# Design review: a minibinder against a DUF4279 protein

The target was a DUF4279 domain-containing protein from Bacteroidota, and the binder was a 92-residue minibinder. All structures and outcomes here were computed from a structural model, so they are plausible predictions that no measurement has confirmed.

Target sequence: MVADNYINLSFIIRGYNDLSHMEISRSLELDPQKVYVKGEPMSINNPRKSKNNGWIYGTSYDNRASFEEQLNKILDVLEPKMSILKGYAKKYECEFSCAIFLLEDLPSNPVIKFNQRYNDFVREVDAEFDFDIYYPPLLDESHIVYEED

Starting design: MSHKLKALSVRLKVIRDVVKENKDSTDISSAQFNIYADPKKPPLVRIRLTRPADGSSGGKIKVEIEIIPGNNYTDEDLEGMRKMLDEFLKSV

Folding the sequences together gives this model.
């Protein structure tokens, strides 16, 4: 197995209190990769209780596609849902989240270049872009931090 | 070099590459980086990149850095981190 630095990109809707994650999934016709329910443990391996509801759509952590490929794939899914997502972004916190996993002093960092497609999307759907950089990488999904104080 | 300083140094290289890759593009309006040494604790450092809409930076990416409390820093850690972050700011 070649050990190399990699990324995992997702889209997060956070801070809703007036609907459930199931309603978000139903309205968007999307199955989230992960959800956090306010007041419940963040994962089976992490007893810390989540401060906020969170709905996370992304690819599996086994995905080793480039930043551009992962971004374009997520946008393929989200662009048809733009009218609904625009509404959510006005009421809740929406963000793209890119986890960067650095495996020691490996020879290359992932290439991270934004494109016009992304810029056009966030012009309509008010979303920020957040990076979390992990060193060394962790295999537990609970290490992915999406909460902001 | 302490574990915190090593973790910071490695991650700053990544952020510098992101700045270089996007410095001449209008495609980035803002991005935030959280740098963790221990995923069960707050980040060590938060770095926010913005491109001010009013052109006050001459079209350059503005870089803002905050050292986040909660990681039991020694004075040596803080001094090394400040020096390293200052050098990073001059390089971008």
């Amino acid at each position: 197995m070649v050990a190399d630095n990699y990324i995992n990109l997702s889209f997060i809707i956070r801070g809703y209190n007036d609907l459930s994650h199931m309603e978000i999934s139903r309205s968007l016709e999307l199955d989230p990769q992960k959800v956090y329910v306010k007041g419940e443990p963040m994962s089976i391996n992490n007893p810390r209780k989540s401060k906020n509801n969170g709905w996370i759509y992304g690819t599996s952590y086994d995905n080793r596609a480039s930043f551009e490929e992962q971004l374009n794939k997520i946008l393929d899914v989200l662009e048809p849902k733009m009218s609904i997502l625009k509404g959510y972004a006005k009421k809740y916190e929406c963000e793209f989240s890119c986890a960067i996993f650095l495996l020691e002093d490996l020879p290359s960092n992932p290439v991270i270049k934004f494109n016009q497609r992304y810029n056009d999307f966030v012009r309509e759907v008010d979303a920020e872009f957040d990076f979390d950089i992990y060193y060394p990488p962790l295999l537990d999904e609970s290490h992915i931090v999406y909460e902001e104080d | 070099m302490s574990h915190k300083l090593k973790a910071l140094s490695v991650r700053l290289k990544v952020i510098r590459d992101v700045v270089k890759e996007n410095k001449d593009s209008t495609d980035i309006s803002s991005a935030q980086f959280n740098i963790y040494a221990d995923p069960k604790k707050p980040p060590l450092v938060r770095i926010r990149l913005t491109r001010p809409a009013d052109g006050s930076s001459g079209g350059k990416i503005k870089v803002e850095i905050e050292i986040i409390p909660g990681n039991n820093y020694t004075d040596e850690d803080l001094e090394g981190m400040r020096k390293m972050l200052d050098e990073f700011l001059k390089s971008v």

The starting design met the target with its first helix and first strand. Along the helix, binder V10, R11, V14, I15 and V18 lay against a surface formed by target L102, N109, I112 and I133 to Y135, while binder N22 hydrogen-bonded to the backbone of target I112 and F114. In the following loop, D27 and I28 rested on target F114. The strand paired with the backbone of target F129 and F131 through binder Q32 and N34, setting A31 and F33 against target F131. From the second strand, R48 formed a salt bridge with target E128.

Each candidate was made by mutating the best design so far, initially the starting design, and was compared with it.

## The first helix and its neighbouring strands

The first candidate combined E21A and Q32I, and predicted affinity was about unchanged. On the helix, alanine gave up the glutamate's packing against target V111 and K113 but kept the backbone hydrogen bond to K113. On the strand, isoleucine preserved the pairing and added contact with target D130. Both positions may have contributed mainly through their backbones, although a loss and a gain could also have cancelled. Neither mutation was kept.

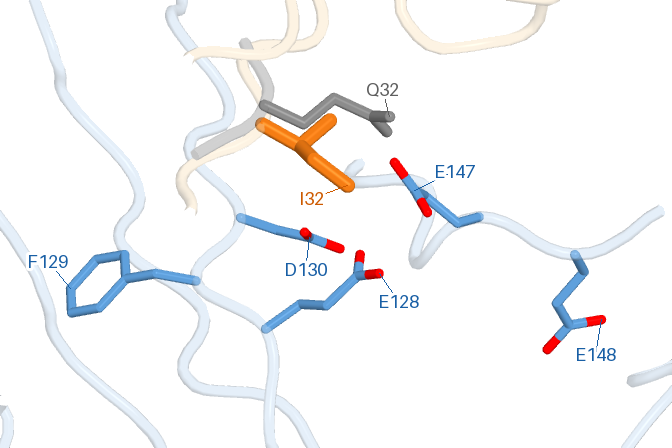
Binder Q32I, with the old side chain in gray, the new one in orange, and target residues including E128, F129 and D130 in blue. The close-ups each come from a single predicted structure, whose polar contacts are dashed; some don't hold up in repeat predictions, and the text doesn't count them.

K6W, early in the helix, was predicted to be harmless but brought no gain and was left out. Tryptophan only grazed target Y135, as lysine had, so the large ring apparently found little surface to cover. A new contact between binder P39 and target Y134 made no evident difference.

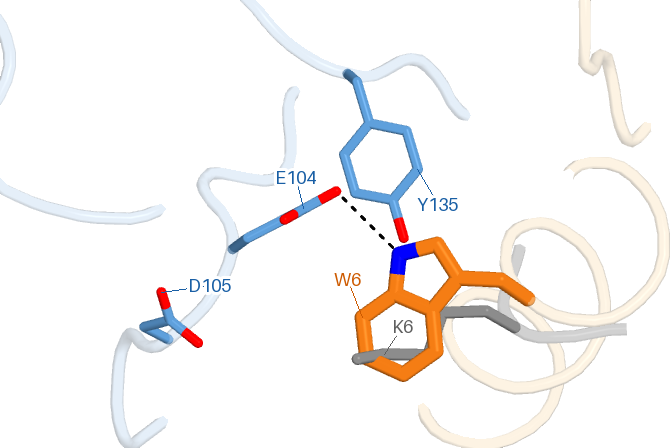
Binder K6W near target E104, D105 and Y135.

V18D with E21I ranked lower. Binder V18 had rested on target I112, and E21 on target V111 and K113, but the mutant could not be placed reliably. Pressing a charged aspartate against a hydrocarbon side chain was a likely cost, though its effect was not separated from that of E21I.

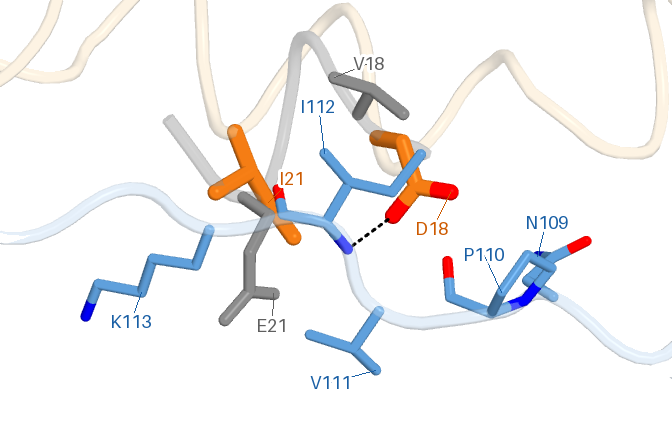
Binder V18D and E21I beside the target stretch from N109 to K113.

The candidate carrying V14R and R46H was expected to be a far weaker binder. No trustworthy arrangement of the complex emerged. Binder V14 had fitted against target L102 and N109, whereas R46, on the second strand, had no consistent partner. Suspicion therefore fell on the long, charged arginine at a site that had held a compact nonpolar group.

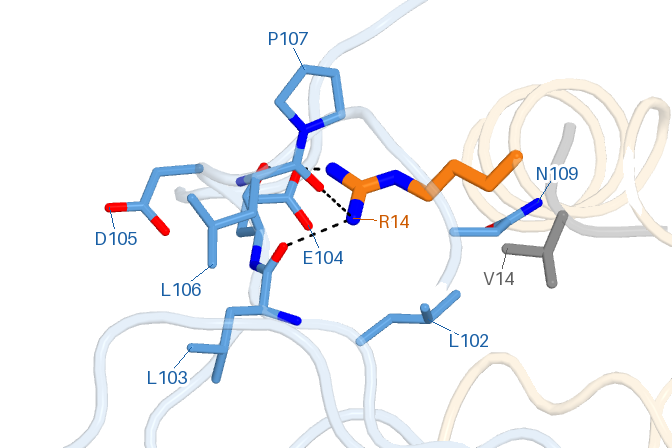
Binder V14R with target L102, N109 and nearby residues.

Predicted affinity was lower with V10W and R48M. Tryptophan retained the valine's contact with target Y135 and also reached target L102 and D105, while methionine lost the salt bridge to target E128. The missing charge pair may have outweighed the wider packing, or the bulky ring may itself have fitted poorly.

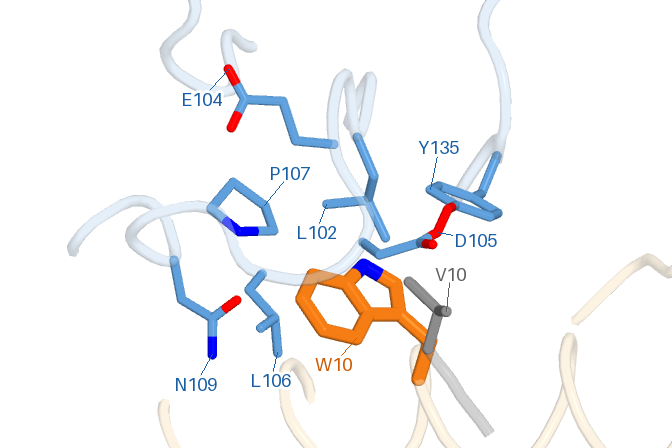
Binder V10W among target residues including L102, D105 and Y135.

V14H and D27V together left the ranking about where it was, and were not adopted. Histidine exchanged the valine's partners for target I100 and P110, hydrogen-bonding to the P110 backbone. In the loop, V27 touched target N119 in place of F114 to Q116. Binder H3, K6 and A7 gained contact with target Y135, but the hydrogen bonds from binder R11 to target I133 and binder D17 to target N109 disappeared, as did E21's packing on target V111. Position 14 could thus accept a larger, polar residue, seemingly by trading one set of contacts for another.

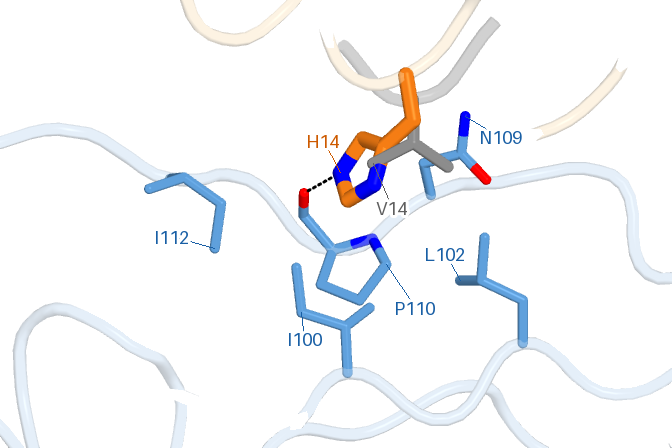
Binder V14H with target I100, L102, N109, P110 and I112.

## Around target I133 and Y135

Y36H, on the first strand, was computed to be neutral and was not retained. The tyrosine had only brushed target D132, whereas histidine lay against target Y134, as did binder P39. These contacts at the edge of the interface appeared to add little.

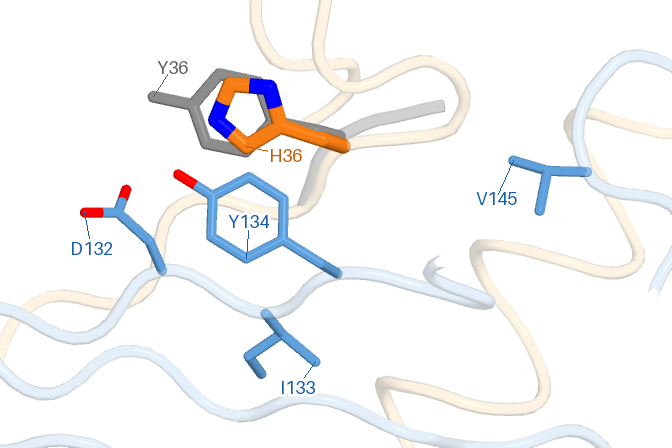
Binder Y36H near target D132, I133 and Y134.

The conservative pair R11K and I28V ranked level with the starting design, which stayed in place. Lysine still lay along target I133 to Y135 and bonded to the I133 backbone, losing only the bond to Y135. Valine touched target F114 as isoleucine had. Similar chemistry preserved most contacts, which probably explained the tolerance.

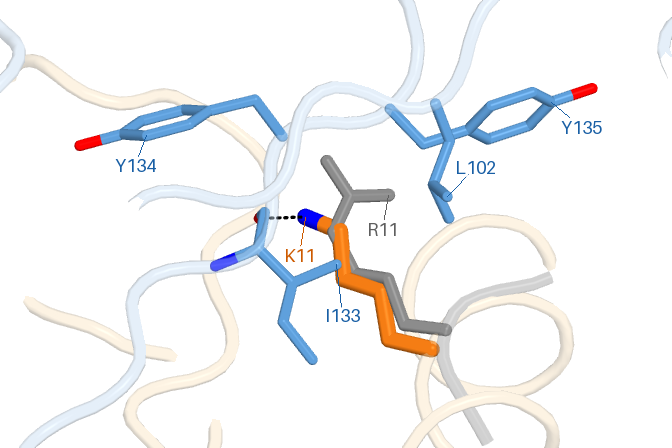
Binder R11K with target L102, I133, Y134 and Y135.

I15E, a single mutation in the helix, was predicted to be very harmful. The isoleucine had packed against target I133, and with glutamate the binder had no dependable position on the target. A carboxylate is costly to remove from water unless it finds polar partners, and an isoleucine side chain offers none. This suggested that position 15 needed to stay hydrophobic.

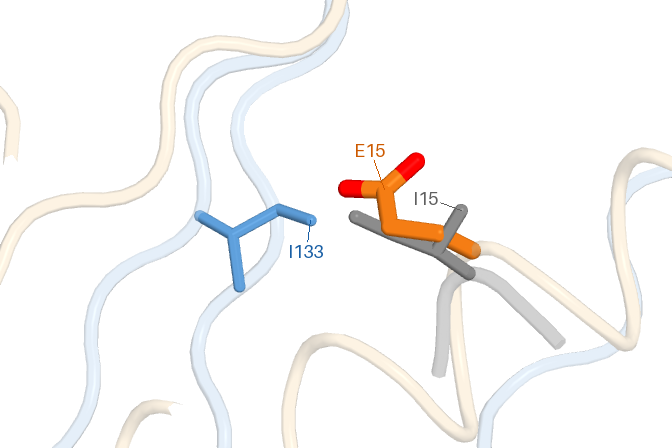
Binder I15E beside target I133.

Combining V10M with V14S was computed to be unfavorable. Methionine touched target D105 instead of Y135. Serine hydrogen-bonded to target N109 but no longer reached L102. Two nonpolar contacts were lost, and neither the new bond nor binder P39's contact with target Y134 seemed to repay them. The cost could not be divided between the mutations.

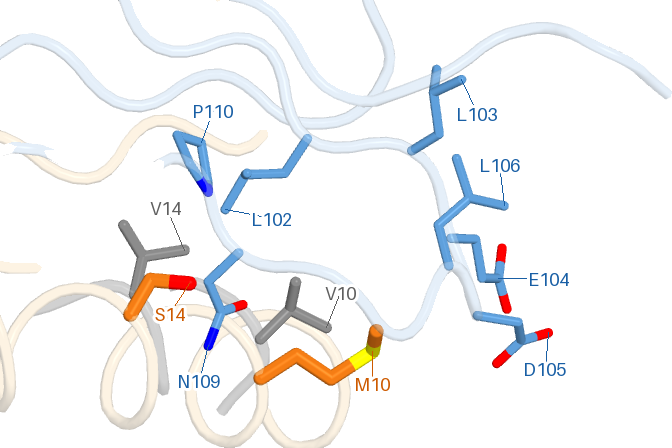
Binder V14S and V10M with target residues including L102, D105 and N109.

## The second helix and the patch at target F114

E76D, in the second helix, made no appreciable difference to predicted affinity and was dropped. Neither acidic side chain had a lasting contact with the target. Elsewhere, binder K6 and P39 picked up target Y135 and Y134, respectively, and binder E21 left target V111. That a remote mutation produced such shifts argued against reading much into them.

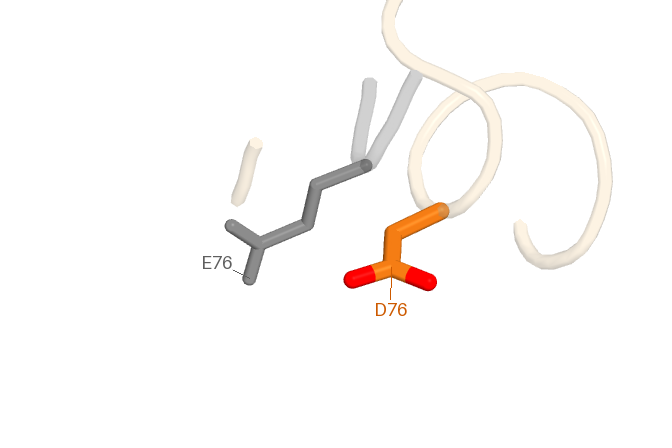
Binder E76D, with no target residue close enough to be drawn.

S29L, at the start of the first strand, ranked far higher and became the best design so far. Serine had made no stable contact, while leucine packed against target F114. Covering an aromatic ring with a nonpolar side chain was the likely source of the gain. Binder S30 also formed a backbone hydrogen bond with target F129, extending the strand pairing. Alongside these changes, binder D27 moved from target F114 and N115 to N119, P39 reached target Y134, and E21 lost its backbone bond to target K113. S29L was carried forward.

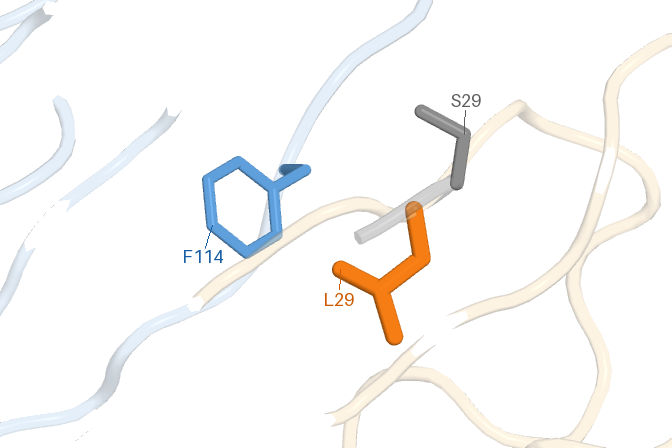
Binder S29L beside target F114.

## The target loop at N109 and the strand pairing

D17L with K41I was predicted to be harmless, and the S29L design remained the reference. Leucine replaced the aspartate's hydrogen bond to target N109 with packing on the same residue, suggesting that the bond was dispensable. Binder position 41, in a loop, had no regular partner before or after.

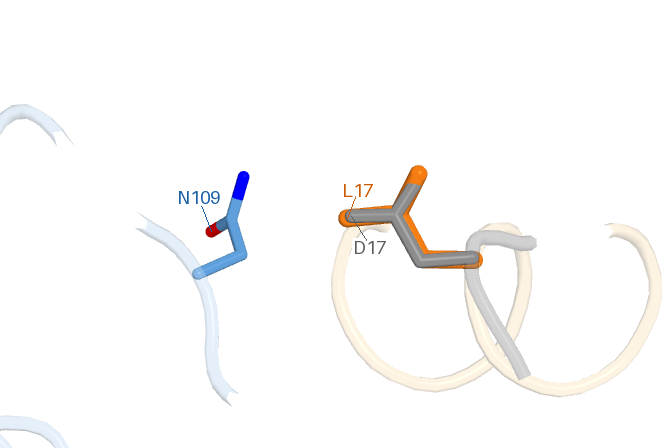
Binder D17L next to target N109.

With S30T and A31E, predicted affinity was far lower. Threonine kept the backbone bond to target F129, but merely packed against target E128, to which serine had hydrogen-bonded. Binder A31 had sat on target F131, and glutamate there lay against both F114 and F131. A charge confined by two aromatic rings was the more likely problem, although the lost hydrogen bond may have contributed. New contacts from binder E21 to target K113 and binder L29 to target Y118 did not compensate.

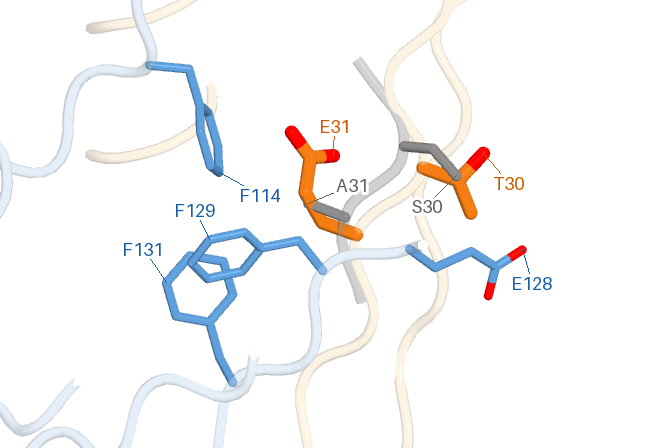
Binder A31E and S30T with target F114, E128, F129 and F131.

## The early turns of the first helix

A7F with V10A was predicted to be helpful, and both mutations joined S29L in the best design so far. Contact with target Y135 passed from position 10 to position 7, about a helical turn earlier, with alanine making no sustained contact at either site. Binder R11 gained target L102 but lost its packing on Y134 and its bonds to the I133 and Y135 backbone. Phenylalanine may have covered the tyrosine better than valine had, with A10 leaving it room, but neither mutation was tested alone.

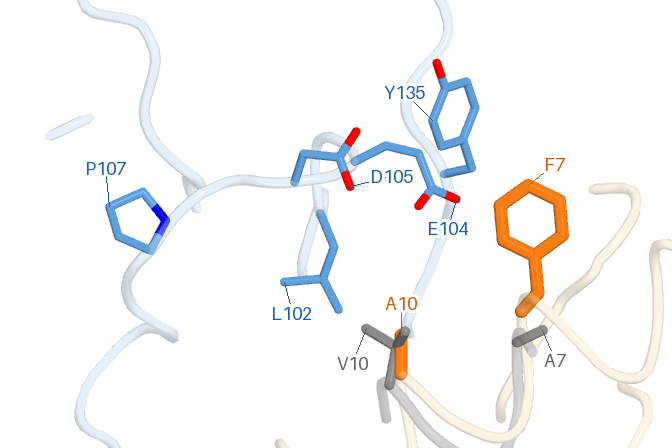
Binder V10A and A7F with target residues including L102, D105 and Y135.

R11A and V18I ranked about the same as that design and were not taken up. Alanine kept contact with target I133 but lost L102, and binder F7 extended onto I133. Isoleucine at position 18 reached target F131 as well as I112. These gains may have been offset along the strand, where binder S30, N34 and Y36 lost hydrogen bonds to target F129, F131 and D132, respectively.

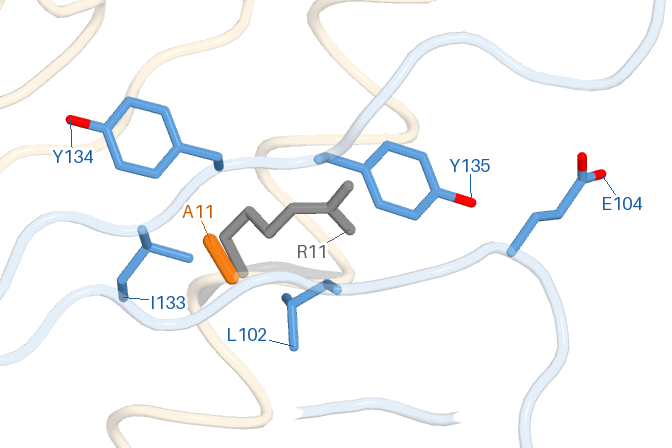
Binder R11A with target L102, E104 and I133 to Y135.

R11S paired with I28P was expected to give a stronger binder, and both were kept. Serine touched target I133 without the arginine's reach to L102, and binder F7 again gained I133. In the loop, proline only skimmed target N119, as isoleucine had. The side-chain bonds from binder N34 to target F131 and binder Y36 to target D132 were lost again, but the S30 pairing survived. The contacts did not clearly explain the improvement. Proline might have stiffened the loop in a useful shape, though its effect was not isolated.

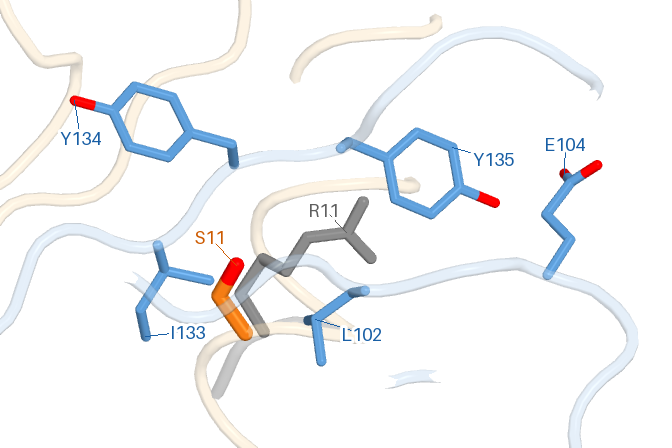
Binder R11S with target L102, E104 and I133 to Y135.

## The whole interface

The best design overall carried A7F, V10A, R11S, I28P and S29L. It ranked far higher than the starting design, and its interface was predicted with confidence.

Final design: MSHKLKFLSASLKVIRDVVKENKDSTDPLSAQFNIYADPKKPPLVRIRLTRPADGSSGGKIKVEIEIIPGNNYTDEDLEGMRKMLDEFLKSV

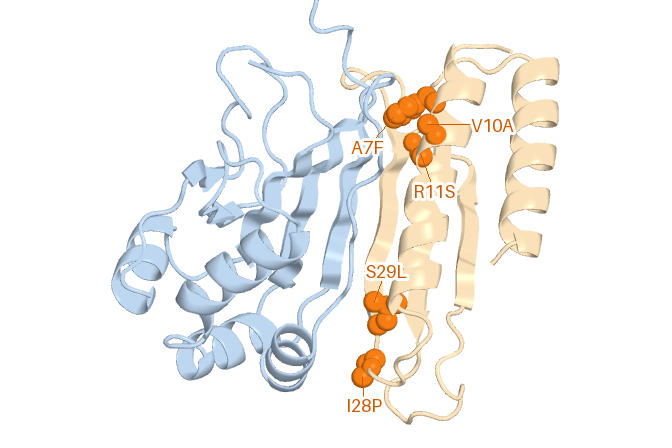
The final complex, with the target in pale blue, the binder in pale orange, and side chains that differ from the start as orange spheres.

The predictions favored a binder strand paired with target F129 to I133, flanked by nonpolar side chains. Leucine at binder position 29, against target F114, had the clearest support, together with the retained I15 against target I133. Binder V14, V18, A31 and F33 completed this surface. Phenylalanine at position 7 with alanine at 10 was favored near target Y135, and serine at 11 was favored in combination with proline at 28. The best design also kept hydrogen bonds from binder N22 to the target backbone and the salt bridge from binder R48 to target E128, though neither was tested alone.

The predictions argued most consistently against charge within the nonpolar surface: glutamate at binder position 15 and, as parts of paired mutations, arginine at 14, aspartate at 18 and glutamate at 31. Candidates with larger side chains at position 10 also ranked lower, each alongside another mutation. Binder positions 6, 17, 32, 36, 41 and 76 tolerated the substitutions tried, without a predicted gain.